The surface this binder covers is long and mostly helical, a strip of leucines, valines and isoleucines bordered by charged and polar side chains. It belongs to biogenesis of lysosome-related organelles complex 1 subunit 7, from Elapidae.

Target sequence: MAATAGLSSPAGPVDRDVFAEGLLEFLRPAVGQLDSHVHAVRESQVELREHIDSLAAELCRINEDQKVALDLDPYVKKLLNARRRVVLVNNILQNAQVL

Starting minibinder, 94 residues: DKKDKKDKKKKKKIKEIIKDLKDNIKELKEVLQEIQASSEDLKSKLSKLEKGDDDDEAKKRIKRIIDLHEKLIKSLKKNIKAQENFAEFLEKLG

Predicted structure:
């Protein structure tokens, strides 16, 4: 469970019981939405990485068979860079979950 | 005052997360455009080859590469959308 120390406190206590309950109800969906967004990104990340790997592998196979490495090298490099960007999202997601 | 410092650190981290997401989204959208263009070029090449041949290994390879492009396009759009939704949610929090 993500520890969110220091959830915002009310600036001024006018109706403390009502305000506190309203704030808790407001924040509870926000924590669930955070988890939902992180899950959606992680799930799509798995599919995306698998598809990048499949395309890159097939392109590498073509290079081996046909000796046409020059025409495909820049494209394969772009795919591998995209793969690295997908993996870097993991650091972003972990930072968000520590919040 | 320690609490104030901690809140400032959290706000700064949220802004950094949003920026990192937006930078990632921008780069992936550029990749998406290139993959879409490559897919269209391959479809054109396949159309020309189908006029002249039947069991050609080249046609089978191009069809497979197109299929992999279409799967990649679909998952890349899905990932970009998920990151966009997440960034939008974080902007509402910050």
């Amino acid at each position: 469970m993500a520890a969110t120390a220091g959830l915002s406190s009310p600036a001024g206590p006018v109706d403390r019981d009502v305000f506190a309950e309203g704030l808790l109800e407001f924040l509870r969906p926000a924590v669930g939405q955070l988890d939902s967004h992180v899950h959606a990104v992680r799930e799509s990340q798995v599919e995306l990485r698998e598809h990048i790997d499949s395309l890159a592998a097939e392109l590498c196979r073509i290079n081996e068979d046909q000796k046409v490495a020059l025409d495909l090298d820049p494209y394969v490099k772009k795919l591998l860079n995209a793969r690295r960007r997908v993996v870097l999202v993991n650091n972003i997601l972990q930072n968000a979950q520590v919040l | 005052d320690k609490k104030d410092k901690k809140d400032k650190k959290k706000k700064k981290k949220i802004k950094e997360i949003i920026k990192d997401l937006k930078d990632n989204i921008k780069e992936l959208k550029e990749v998406l455009q290139e993959i879409q263009a490559s897919s269209e070029d391959l479809k054109s090449k396949l159309s020309k080859l189908e006029k002249g041949d039947d069991d050609d290994e080249a046609k089978k390879r191009i069809k497979r590469i197109i299929d992999l492009h279409e799967k990649l396009i679909k998952s890349l759009k899905k990932n970009i959308k998920a990151q966009e939704n997440f960034a939008e949610f974080l902007e509402k929090l910050g």

The binder's first helix follows the target from Tyr75 to Leu99, and its second runs mainly along target Gln33 to Asp65. Every structure and outcome here is computed, and none is measured. Each round makes replacements in the baseline, the best design so far.

Round 1 makes N85T in the second helix, where Asn85 grazes target His37. Predicted affinity is essentially unchanged, and the baseline stays. Threonine meets His37 just as lightly, which suggests a peripheral position.

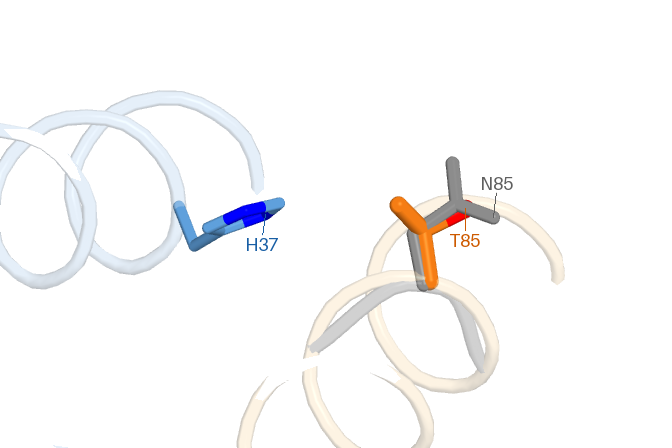
N85T beside target His37, with the old side chain gray, the new one orange and target residues blue. In every panel, a dashed line is a polar contact in that particular model; a bond that most other predictions lack is treated as absent in the text.

Round 2 pairs L72R with A82P in the second helix. Leu72 rests against target His51 and Ile52, and Ala82 against target Ala40 and Val41. The variant is a poorer predicted binder and is dropped. Both new residues keep those partners, and arginine adds target Leu55 and a hydrogen bond to the His51 backbone. Burying a charge may be costly, as may breaking helical hydrogen bonding with proline, but the two cannot be separated here.

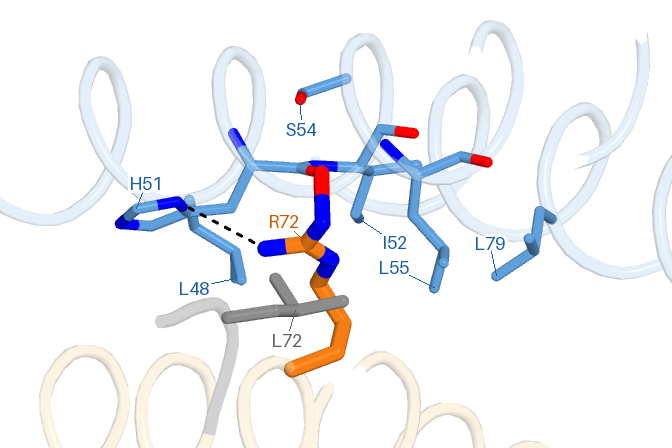
L72R among target Leu48, His51, Ile52 and Leu55.

Round 3 combines R64E and L76R. Arg64 forms a salt bridge with target Glu58 while lying near the like charge of target Arg61, and Leu76 contacts target Leu48. The pair is expected neither to help nor to hurt, and is not kept. Glu64 has no stable partner, and Arg76 only brushes Leu48. Relief of charge repulsion may offset the lost contacts.

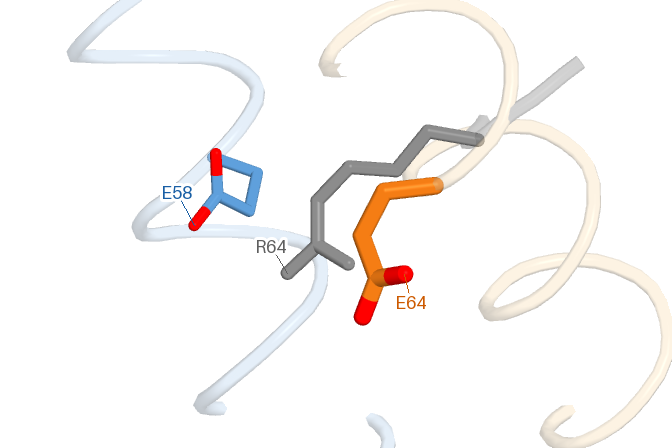
R64E beside target Glu58.

Round 4 tests R61M. The binder's Arg61 touches target Ile62 and pairs with target Asp65. Predicted affinity holds level, so arginine stays. Methionine keeps the Ile62 contact without the salt bridge, which may be worth little because water competes for such charges.

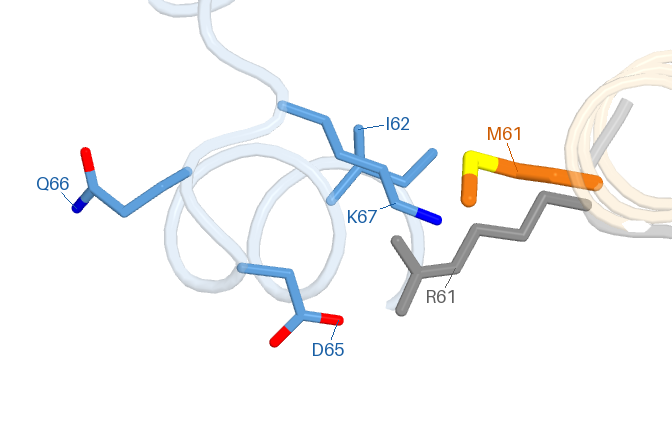
R61M near target Ile62 and Asp65.

Round 5 changes both helices with S38I and F86L. Ser38 lies against target Tyr75, while Phe86 reaches target Leu34, His37, Val38, Val41, Leu93 and Ala96. By the model, binding is about as likely as before, and the baseline stands. Ile38 still meets Tyr75, and Leu86 retains only His37 and Val41. The replacements could both be neutral, or they could cancel.

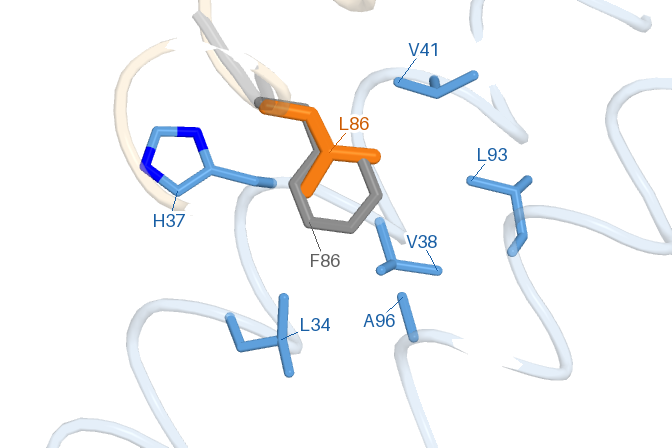
F86L with target Leu34, His37, Val38, Val41, Leu93 and Ala96.

Round 6 makes F86L alone, taking the ring out of that same largely nonpolar patch. Predicted affinity hardly moves, and Phe86 remains. Leucine touches target His37, Val38 and Val41, so covering the middle of the patch appears sufficient.

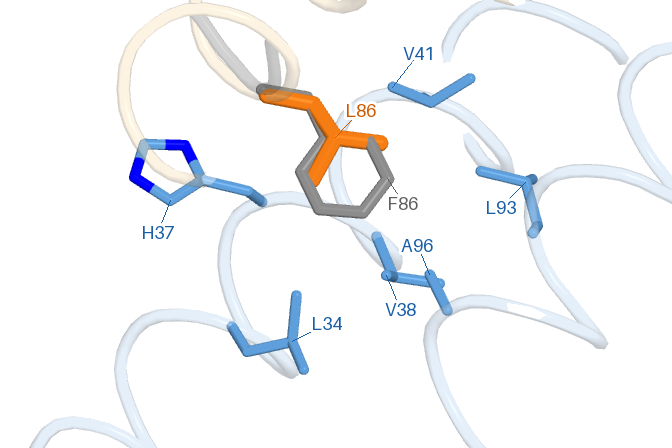
F86L facing the target patch around His37, Val38 and Val41.

Round 7 makes L28A in the first helix, where Leu28 contacts target Ala82. The result is a better predicted binder and becomes the baseline. Ala28 has no lasting target contact, but binder Glu30 gains a salt bridge to target Arg85, and binder Ile17 and Asn24 reach target Leu99 and Val89, respectively. Binder Glu34 and Ile35 let go of target Lys78 and Leu79. A smaller side chain probably lets the helix settle differently.

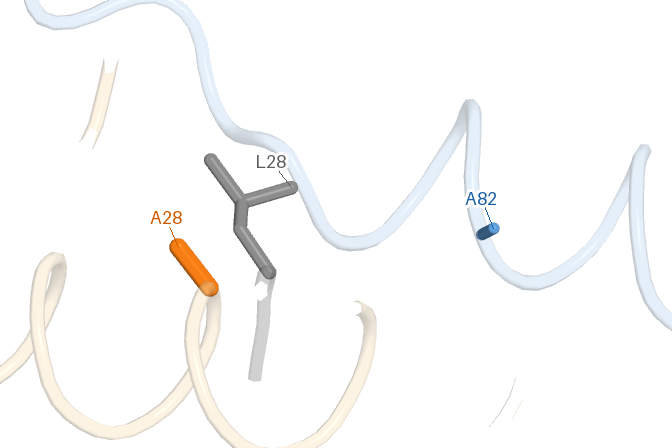
L28A opposite target Ala82.

Round 8 introduces N79L. Asn79 hydrogen-bonds to target Ser44 and touches target Leu48. No real change in affinity is expected, and asparagine is retained. Leucine lies against target Ser44 and Gln45, apparently trading a hydrogen bond for packing of similar value.

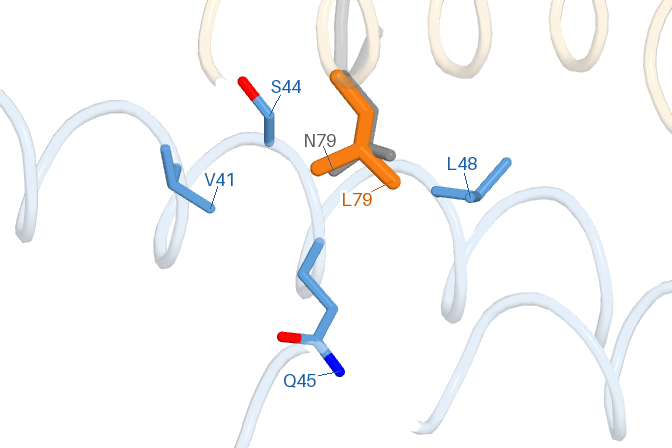
N79L near target Ser44, Gln45 and Leu48.

Round 9 shortens two side chains through I65V and L90V. Ile65 contacts target Leu59 and Ile62, and Leu90 skims target Leu34. Predicted affinity is similar, so neither is adopted. Val65 keeps only Leu59, and Val90 has no consistent partner. Both sites seem to tolerate a little less nonpolar bulk.

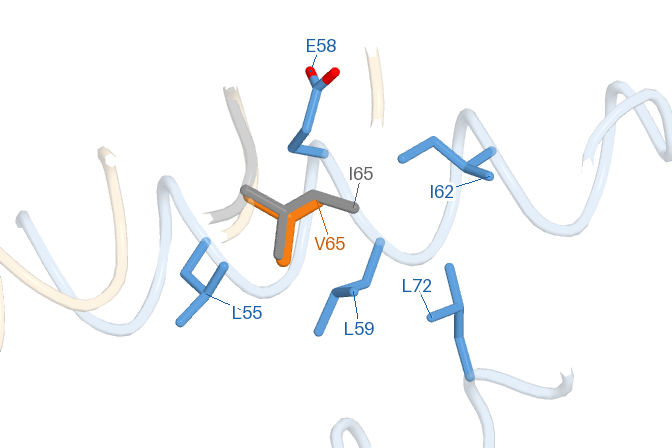
I65V among target Leu55, Leu59 and Ile62.

Round 10 makes S38I alone, at the serine facing target Tyr75. This replacement is expected to reduce affinity and is discarded. Isoleucine touches target Tyr75 and Lys78, while binder Lys45 loses its hydrogen bond to Tyr75 and binder Ile62 leaves target Leu70. S38I carried no evident penalty in round 5, so its cost may depend on how the helix sits after L28A.

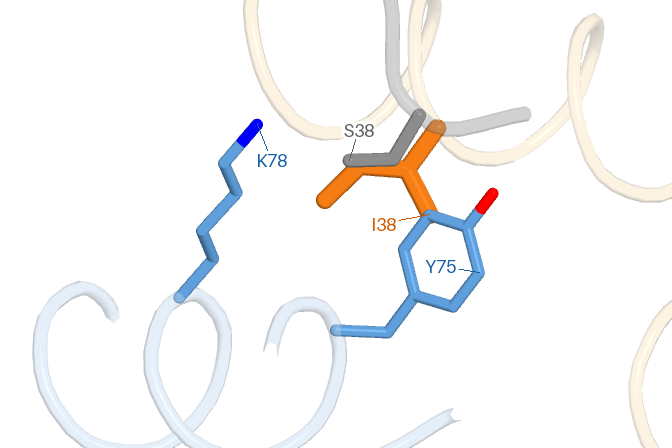
S38I beside target Tyr75 and Lys78.

Round 11 joins L42F and F89L. Leu42 meets target Tyr75, and Phe89 covers target Gln33, Leu34 and His37. The variant is a comparable predicted binder, leaving the baseline in place. Phe42 adds target Leu72, and Leu89 keeps all three partners. The hydrogen bond from binder Lys45 to target Tyr75 disappears here too, so either new packing compensates or that bond alone does not explain round 10.

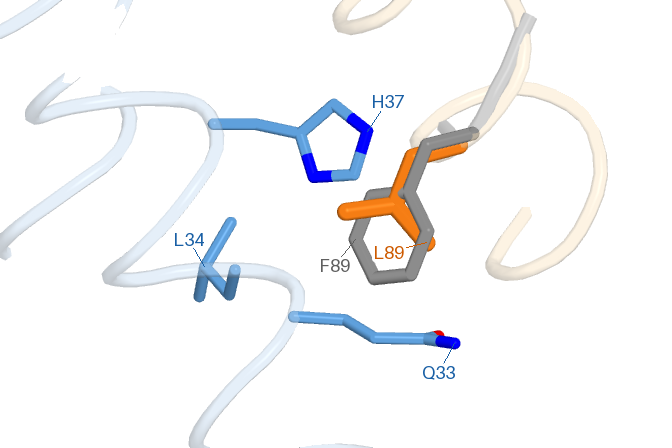
F89L against target Gln33, Leu34 and His37.

Round 12 makes K10M and L49I toward opposite ends of the first helix, where neither original residue holds a stable target contact. Predicted affinity is higher, and both enter the baseline. Met10 lightly touches target Leu23 and Val98, and Ile49 sits against target Leu70. Binder Lys13 and Ile17 also gain target Val98, with Ile17 reaching target Leu93, while some contacts with target Asn95 and Leu99 go. Longer nonpolar coverage is a plausible cause, though neither replacement can be credited alone.

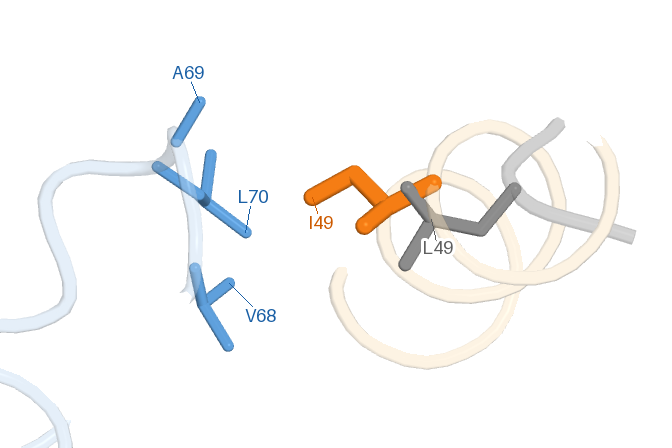
L49I near target Val68, Ala69 and Leu70, with the old binder superimposed on the new pose.

Round 13 tries V31T, where the valine lies against target Ala82 and Arg85. The design is less likely to bind, by the model, and Val31 stays. Threonine keeps only Ala82, and farther along the helix, contacts with target Val87, Leu93 and Val98 are lost. The two side chains have similar shapes, so the likely cost is a hydroxyl placed where a methyl group was sheltered.

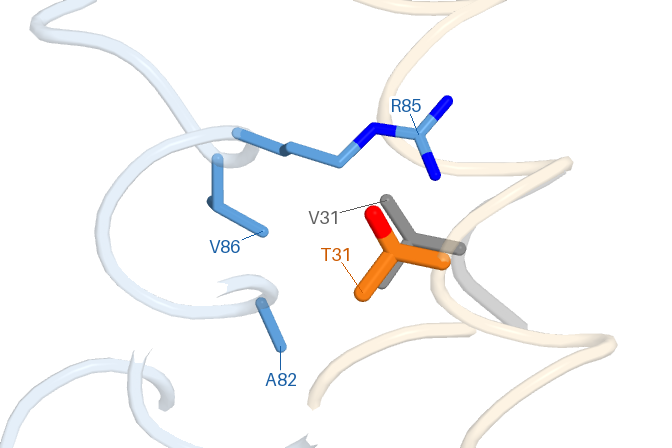
V31T beside target Ala82, Arg85 and Val86.

Round 14 couples H69F with F86L. His69 contacts target Leu55, and Phe86 now spans target Leu34, His37, Val38, Val41 and Val89. The expected effect is neutral, and neither is carried forward. Phe69 still meets Leu55, and Leu86 holds the same three residues as in round 6, which seems to preserve the packing that matters.

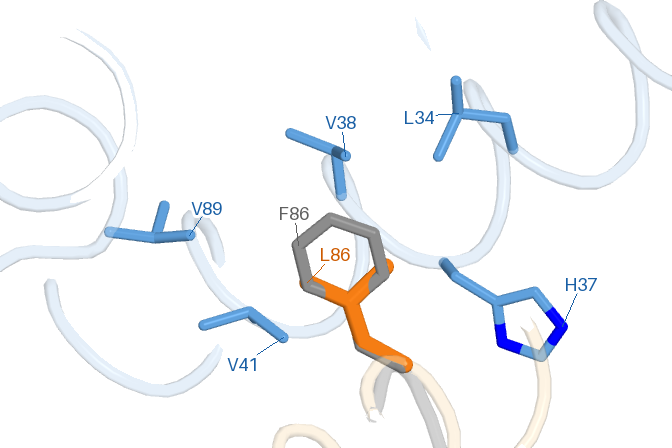
F86L with target Leu34, His37, Val38, Val41 and Val89.

Round 15 brings N24H and L42V. Asn24 hydrogen-bonds to the backbone of target Val87 and contacts both Val87 and Ile92, while Leu42 leans on target Tyr75. Predicted affinity is much lower, and the pair is rejected. His24 touches target Leu88 and Val89 instead, without the hydrogen bond, and binder Ile17 loses target Leu93 and Val98. Val42 still reaches Tyr75. The bulkier histidine may displace the helix, but valine, shorter and less suited to helices than leucine, could share the blame.

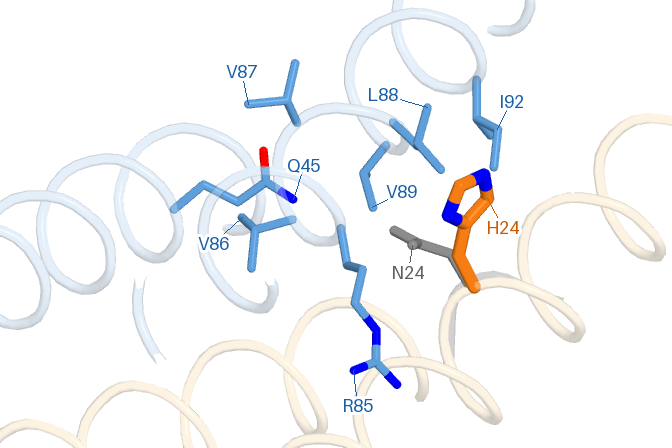
N24H near target Val87, Leu88, Val89 and Ile92.

Round 16 makes R64Y and K78T. Arg64 and Lys78 form salt bridges with target Glu58 and Glu47, respectively. Predicted affinity stays about the same, and the baseline is unchanged. Tyr64 rests on Glu58, and Thr78 just reaches target Ser44. As in rounds 3 and 4, the second helix's salt bridges appear dispensable.

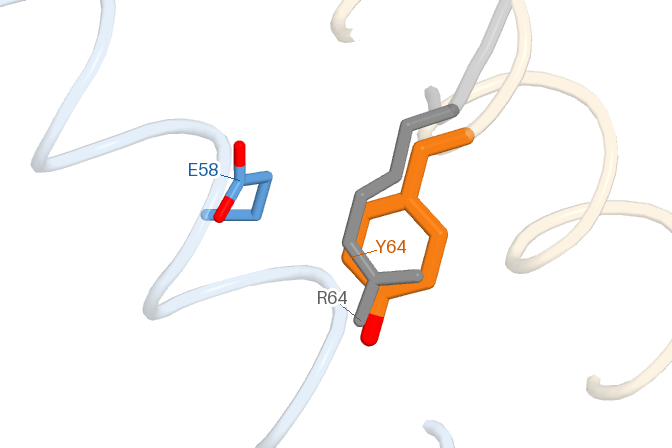
R64Y beside target Glu58.

The best design is the baseline from round 12, carrying K10M, L28A and L49I. It is a far better predicted binder than the start, and its interface is modelled with confidence.

Final sequence: DKKDKKDKKMKKKIKEIIKDLKDNIKEAKEVLQEIQASSEDLKSKLSKIEKGDDDDEAKKRIKRIIDLHEKLIKSLKKNIKAQENFAEFLEKLG

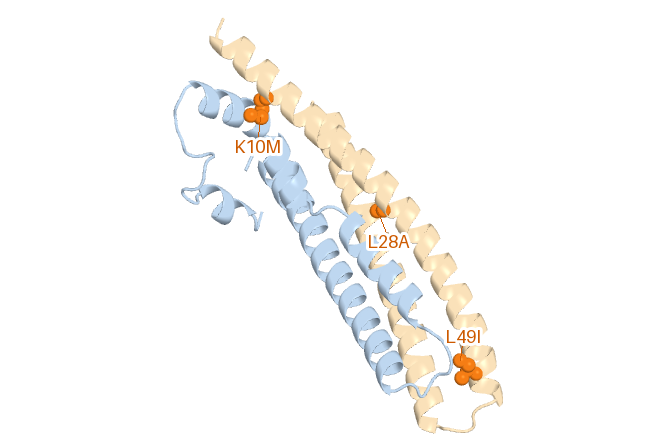
The whole final complex, with the target pale blue, the binder pale orange and the side chains at K10M, L28A and L49I as orange spheres.

The predictions favor a close fit along the binder's first helix, where all the retained replacements lie. They prefer small alanine to leucine at position 28, and nonpolar valine at 31 against target Ala82 and Arg85. They also favor hydrophobic residues at 10 and 49, tested only together, reaching toward target Val98 and Leu70. Binder Asn24, with its hydrogen bond to the backbone of target Val87, looks worth preserving. In the final model, binder Glu27, Glu30 and Glu34 all pair with target Arg85, and binder Ile17 covers target Leu93, Ala96 and Val98.

The second helix supplies a long nonpolar face through binder Ile65, Leu68, Leu72, Ala82, Phe86 and Phe89. It appears more forgiving, accepting leucine at 86 or 89 and the loss of salt bridges with little predicted effect. The changes to avoid, by the model, are polar threonine at 31, bulky isoleucine at 38 once Ala28 is present, arginine at 72 together with proline at 82, and especially histidine at 24 together with valine at 42.